Interviewer: An arginine stands out at this site on acireductone dioxygenase from Cryptococcus neoformans, hydrogen-bonding to the backbone of a nanobody's CDR3 loop.

The target sequence is: MKAYIYDDKPGDQRLPHDTGIDIPEPTLAKLGVVYQRIPIDSEGAWESKIDEFAKERGYKNRDRITVTREGLGEAYEEKIKSFFDEHLHEDEEIRYILAGSGYFDIRGAEGVHEEQWIRIALEAGDLIVLPAGIYHRFTVDSANTITAMRLFQDEPKWTPYSRKADGTDKLGSRDKYLETVRVGVTA

The starting nanobody is: QLQLQESGPGLVKPSETLSLTCTVSGGPVLSADAALGWIRQPPGKGLEWIGDIYYDGGTNYNPSLENRVTISVDTSKNQFSLKLSSVTAADTAVYYCARRELLWGAGGGPDVRGQGTLVTVSS

Predicted structure:
Amino acid sequence: MKAYIYDDKPGDQRLPHDTGIDIPEPTLAKLGVVYQRIPIDSEGAWESKIDEFAKERGYKNRDRITVTREGLGEAYEEKIKSFFDEHLHEDEEIRYILAGSGYFDIRGAEGVHEEQWIRIALEAGDLIVLPAGIYHRFTVDSANTITAMRLFQDEPKWTPYSRKADGTDKLGSRDKYLETVRVGVTA
Amino acid sequence: QLQLQESGPGLVKPSETLSLTCTVSGGPVLSADAALGWIRQPPGKGLEWIGDIYYDGGTNYNPSLENRVTISVDTSKNQFSLKLSSVTAADTAVYYCARRELLWGAGGGPDVRGQGTLVTVSS
Repeated sequence: MKAYIYDDKPGDQRLPHDTGIDIPEPTLAKLGVVYQRIPIDSEGAWESKIDEFAKERGYKNRDRITVTREGLGEAYEEKIKSFFDEHLHEDEEIRYILAGSGYFDIRGAEGVHEEQWIRIALEAGDLIVLPAGIYHRFTVDSANTITAMRLFQDEPKWTPYSRKADGTDKLGSRDKYLETVRVGVTA
Repeated sequence: QLQLQESGPGLVKPSETLSLTCTVSGGPVLSADAALGWIRQPPGKGLEWIGDIYYDGGTNYNPSLENRVTISVDTSKNQFSLKLSSVTAADTAVYYCARRELLWGAGGGPDVRGQGTLVTVSS
């Protein structure tokens, strides 16, 4: 898994936007990101490892999503732009990459690259959990294809709250997230 | 405007195979942004997810049923189907076909559902 500071330059969101400033996994962990590499083997051992991970964390449901040009047809470019709107959820966002590649961008918080975009390059075998309340966005890369398993808790709160909307910064889940990061940094 | 309609026998004998068809109108049966599936509601109980089929033919079945369930698609008829083998009285339920939109960040209940069809398992 590769992560780096995003360059904030205009242009195609699917390009790397790589400043060359790498972000190590321990720094992502300070922001509440959980990451695990579970390679997709031809023998299918990855399935039982995902089941164990899901059981440990209480993920009771799952499905599969594929983002491709042929699948979304004429709406493709508009749809991938909509996924790139900065937002948060009041529950965890869990993705296991089954095929293809793409980017999660996450916002740094106080004491950990505050307000900088950190770009996380995702590829098959990457398992990532974004915490409730973290501002983030998603895009495919220039290959224009990704397939992921989505995992869910029993009663998930999936509503995306755009950062542009009034009141998103004042949600309780946002305040709780920031306090968790603040305590972790000072401890 | 996408519509789903269940069809099939309302009565099935124990140990036989329950077979239902869902006809999709107003749009294609397969789409990469949606899963097609079956849910059921036994008398006096909540909804139970049976399984889904995806654009590429992959399936995802409820583990409690997976050894007895087959979901398939016939694109020439714009239909998908459910087969549930070795039925017992416990399989008596209202069966619904459903479509669930698959967006990167979207939540997960069905966004289109058929009217449902009662299937009774009885000798």

How do they meet?

Designer: All structures and binding effects here are predicted by computation, and none is measured. That arginine is Arg150, numbering each chain sequentially rather than by an antibody scheme. Nearby, the binder's Trp104 sits in a largely hydrophobic target pocket.

Interviewer: The first round is A106S, in CDR3, where alanine's backbone bonds to the target's Arg150. What happens?

Designer: The ranking holds about level, so the starting design remains the running best. Serine trades that bond for packing against the target's Trp158, and contacts shuffle elsewhere. Gains and losses may cancel.

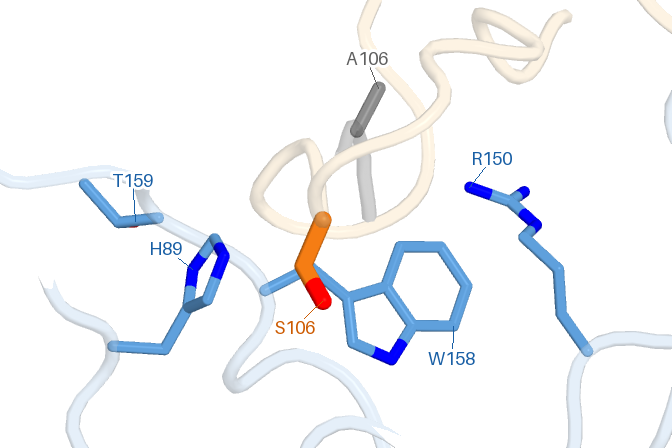
A106S near target Arg150 and Trp158, with the old side chain gray, the new one orange and target residues blue. Throughout, dashed lines are the polar contacts of just the one model drawn; the description keeps to bonds found in a majority of the models.

Interviewer: Asp56 in CDR2 forms a salt bridge with the target's Arg64. What about D56W?

Designer: It ranks worse. The binder can't be placed reliably, so its new contacts are unknown. Losing the charge pair is a plausible cause, as is the added bulk.

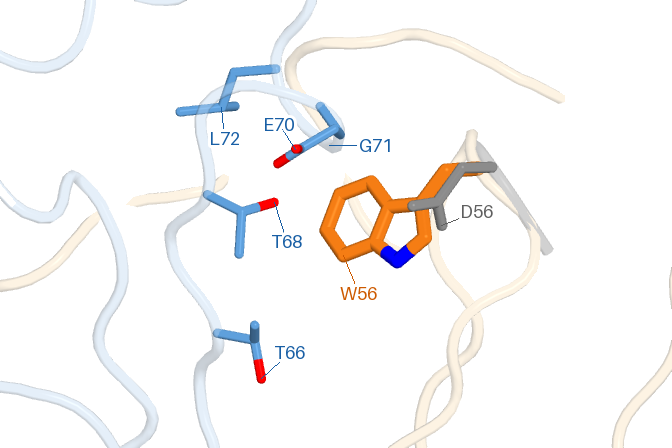
D56W near target Thr66 and Glu70, with the old binder laid onto the new pose.

Interviewer: And E101W/L102Y? In CDR3, Glu101 pairs with the target's Lys79, while Leu102 only grazes target residues 63 to 65 and Arg150.

Designer: That is computed to be very unfavorable, and no dependable pose emerges. A lost salt bridge or crowding by the rings could be responsible, but the mutations can't be judged separately.

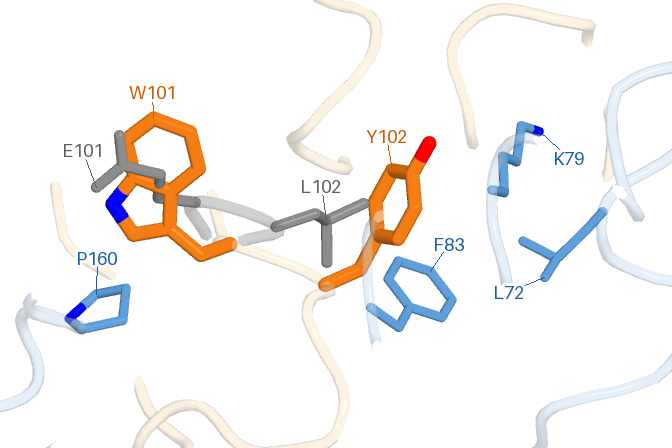
E101W/L102Y near target Lys79 and Phe83, with the old binder overlaid on the new pose.

Interviewer: G58E/L103F changes a CDR2 glycine that brushes the target's Arg64, and a CDR3 leucine whose backbone bonds to its Arg150. How does that fare?

Designer: The modelled interaction gets weaker. The arrangement is too uncertain to show why, or which mutation matters.

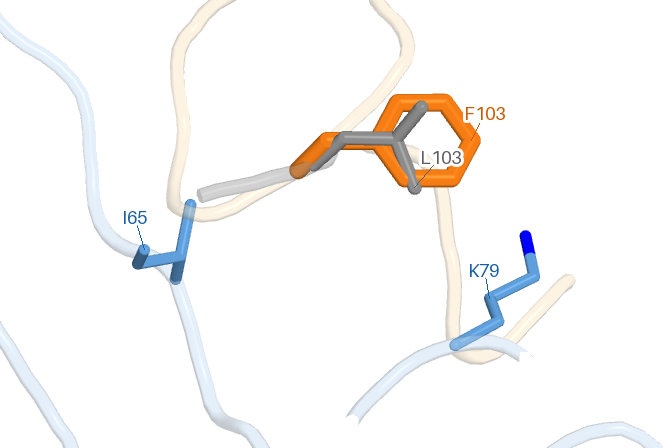
L103F with target Ile65 and Lys79.

Interviewer: Gly107 in CDR3 just reaches the target's Trp158. What does G107P do?

Designer: It ranks far better and becomes the running best. Proline lies against Trp158, and its ring probably stiffens the loop while covering that aromatic surface. In CDR1, Ala32 also gains packing with the target's Thr66 and Leu72 and a backbone hydrogen bond with its Gly71.

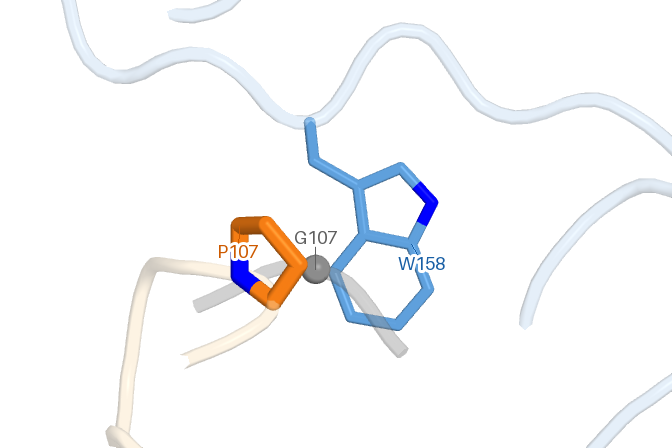
G107P beside target Trp158.

Interviewer: A32L replaces that alanine, now against the target's Thr66, Gly71 and Leu72. What follows?

Designer: A much weaker modelled interaction. Leucine keeps only the Gly71 packing, the pose shifts, and the binder's Asp33 loses a salt bridge to the target's Lys79. There seems to be too little room for a large side chain.

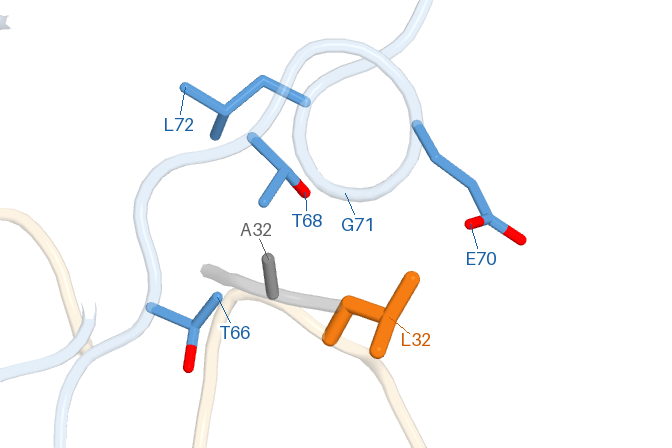
A32L with target Thr66, Gly71 and Leu72.

Interviewer: What about G105L/A106S in CDR3? Gly105's backbone bonds to the target's His89, while Ala106 bonds to its Arg150 and touches its Pro160.

Designer: The pair ranks better, and both join G107P in the running best. Leu105 rests against Pro160 instead of bonding to His89, and Ser106 keeps the Arg150 backbone bond. Hydrophobic packing by leucine may explain the gain, since A106S alone made little difference, though that was before Pro107 arrived.

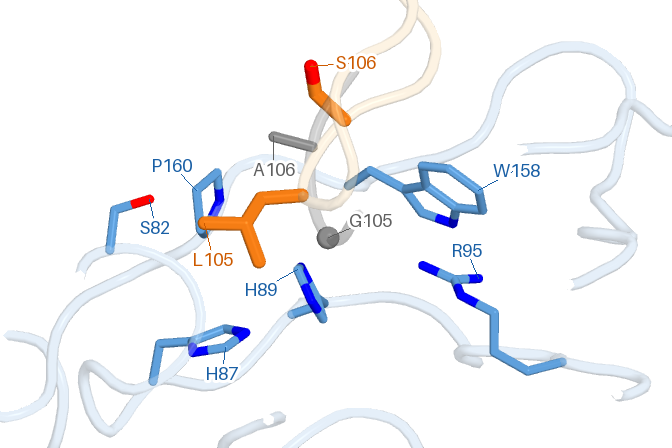
G105L/A106S among target His89, Trp158 and Pro160.

Interviewer: The binder's Leu103 holds the target's Arg150 through its backbone. How does L103H compare?

Designer: It is computed to be slightly favorable and is carried forward. Histidine keeps that bond and adds contact with the target's Phe83, while the binder's Ala32 regains Leu72 packing lost in the previous round. The meeting of rings may help, but so small a gain is hard to assign.

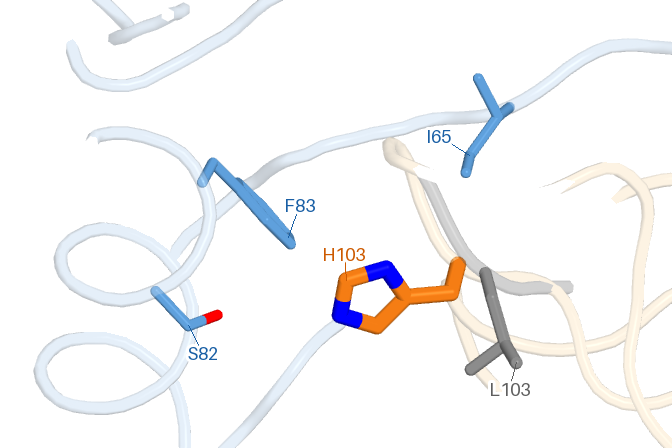
L103H near target Ile65, Ser82 and Phe83.

Interviewer: S31A/H103P changes that histidine along with a CDR1 serine that skims the target's Gly71. What's the result?

Designer: Essentially a tie, and neither is kept. Ala31 has no consistent contact, and Pro103 retains the Arg150 bond but leaves Phe83. Rearranged contacts elsewhere may compensate, so that ring contact appears dispensable.

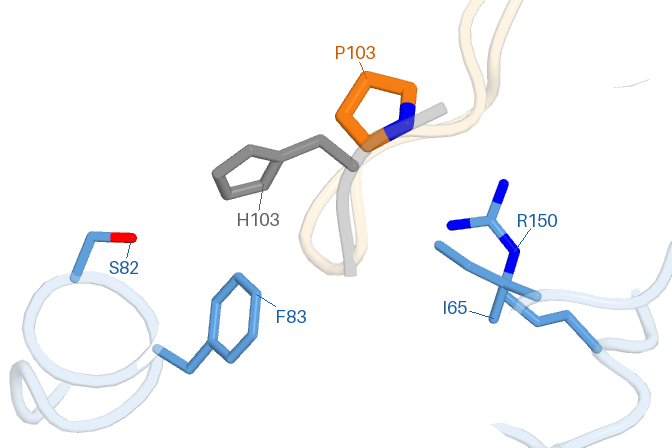
H103P with target Phe83 and Arg150.

Interviewer: And H103M, from the same histidine touching the target's Phe83 and Arg150?

Designer: It ranks slightly worse. Methionine preserves the backbone bond without the Phe83 contact, and the binder's Trp104 loses touch with the target's Ile146. Slightly looser packing around the pocket could account for it.

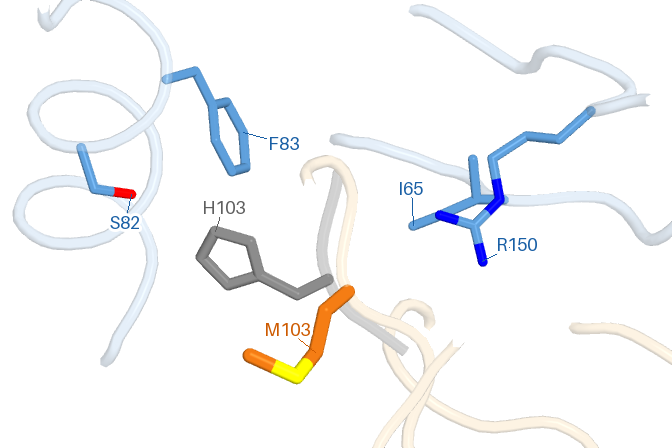
H103M near target Ile65, Phe83 and Arg150.

Interviewer: The binder's Ser106 also bonds to Arg150 by its backbone. What does S106M change?

Designer: The ranking hardly moves, so serine stays. Methionine keeps the bond and reaches the target's Pro160, to no evident benefit. The backbone probably matters more here than the side chain.

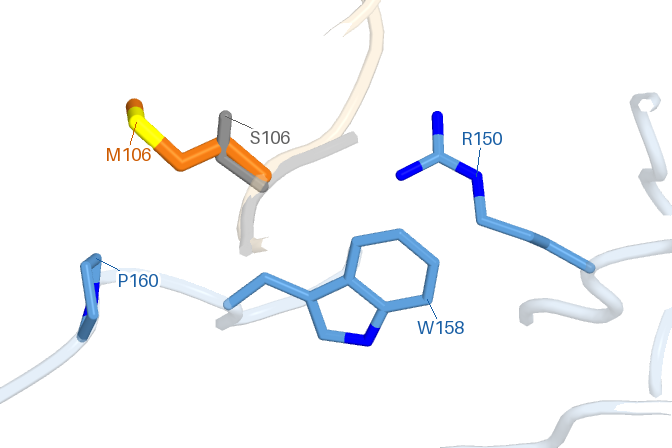
S106M among target Arg150, Trp158 and Pro160.

Interviewer: Consider Y54N/W104Q. Tyr54 in CDR2 lies against the target's Asp63 and Arg64. Trp104 contacts pocket residues including Ile65, Val67, Phe83, Phe104 and Phe138, with backbone bonds to the target's Arg95 and Arg150.

Designer: The modelled interaction gets far weaker, with no trustworthy pose. A smaller, polar glutamine would presumably fill that pocket poorly, but the tyrosine is gone too, so neither mutation takes sole blame.

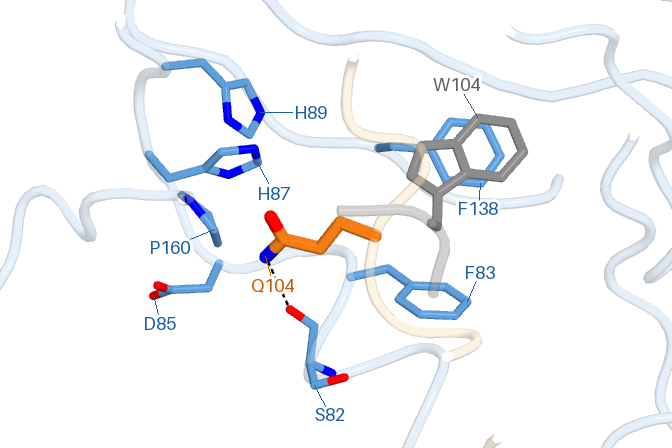
W104Q near target Phe83, His87, His89 and Phe138.

Interviewer: What about A32S, where alanine sits against the target's Thr66, Gly71 and Leu72?

Designer: It ranks about the same, and alanine stays. Serine adds hydrogen bonds to the backbones of Thr66 and Gly71 but gives up Leu72. It seems small enough to fit, and its new bonds may only repay the cost of shedding water.

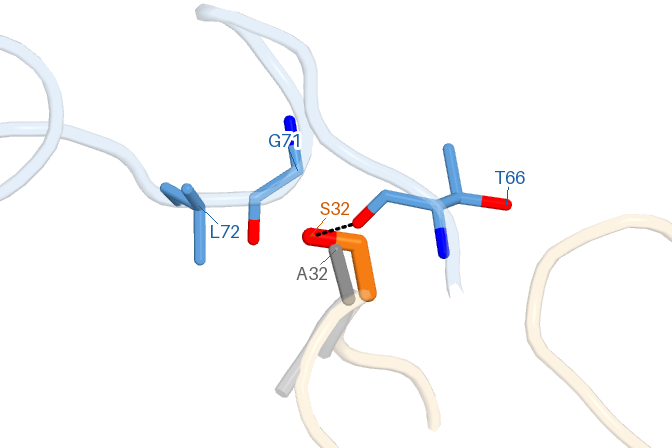
A32S beside target Thr66, Gly71 and Leu72.

Interviewer: Y54I replaces the tyrosine lying along the target's Asp63 and Arg64. How does it do?

Designer: This mutation ranks far worse, and the binder's placement becomes uncertain. Tyrosine's broad, flat ring may cover that strand in a way branched isoleucine cannot.

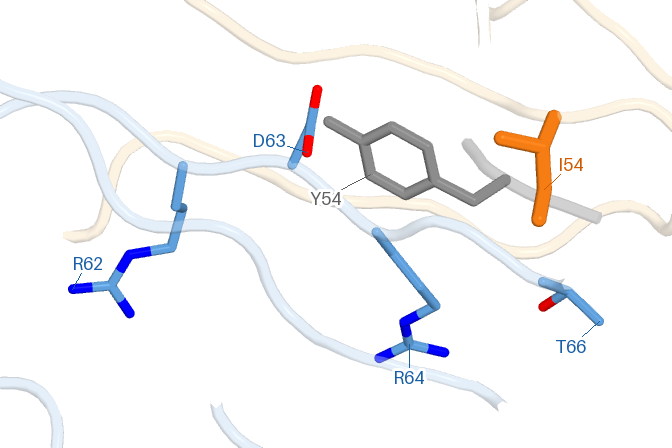
Y54I with target Arg62, Asp63 and Arg64.

Interviewer: And A32W/Y54H, changing that same tyrosine plus the alanine against the target's Thr66, Gly71 and Leu72?

Designer: Together they are computed to be strongly unfavorable. Trp32 touches Thr66 and Gly71 but loses Leu72 and the backbone bond. His54 contacts Arg64 and bonds to its backbone, yet leaves Asp63. The binder's Asp33 also loses its salt bridge, as with A32L, which suggests crowding again, though either mutation could contribute.

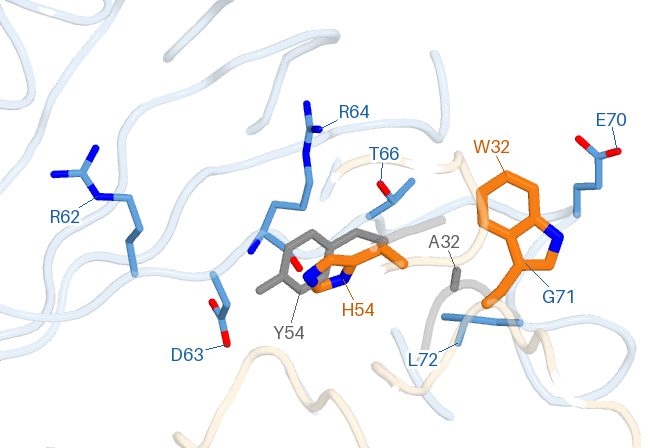
A32W/Y54H among target Asp63, Arg64, Thr66 and Gly71.

Interviewer: The binder's Gly58 has only glancing contact with the target's Arg64. What does G58D bring?

Designer: The design ranks far worse. Aspartate does form a salt bridge with Arg64, but the binder's Asn60 loses its hold on the target's Arg62, and the binder's Asp56 leaves target Thr147. Glycine may permit a CDR2 shape that side chains disturb, which would also fit the G58E/L103F result.

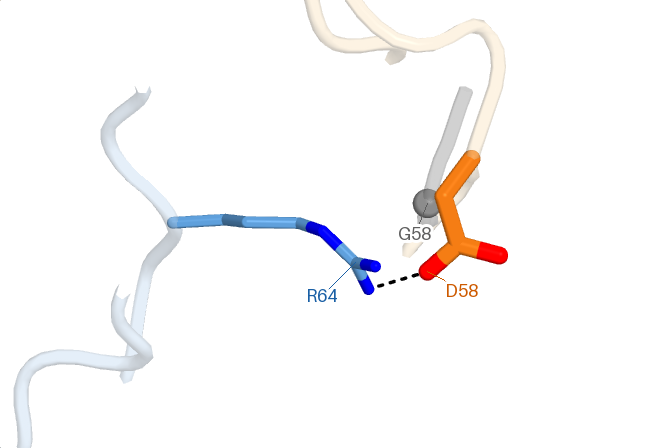
G58D beside target Arg64.

Interviewer: Which design is best overall?

Designer: L103H/G105L/A106S/G107P, which ranks far better than the start and has a confidently predicted interface.

Its sequence is: QLQLQESGPGLVKPSETLSLTCTVSGGPVLSADAALGWIRQPPGKGLEWIGDIYYDGGTNYNPSLENRVTISVDTSKNQFSLKLSSVTAADTAVYYCARRELHWLSPGGPDVRGQGTLVTVSS

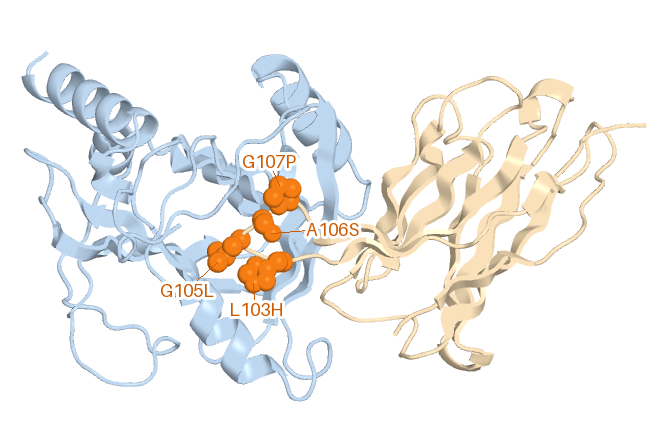
The whole final complex, with the target pale blue, the binder pale orange and the side chains that differ from the start as orange spheres.

Interviewer: So what does this target want from a binder?

Designer: The predictions favor a CDR3 that fills the hydrophobic pocket with Trp104 and offers its backbone to the target's Arg150. Proline at binder position 107, against target Trp158, gives the clearest gain. Leu105, favored together with Ser106, covers target Phe83 and Pro160. Binder positions 103 and 106 are more forgiving, with histidine slightly ahead of leucine and methionine at 103.

Elsewhere on the binder, they favor a small residue at 32, tyrosine at 54 and glycine at 58, with Asp33 and Asp56 paired to the target's Lys79 and Arg64. They disfavor bulk at binder positions 32 and 56, large aromatics at 101 and 102 together, and an acidic side chain at 58, even one that makes a new salt bridge.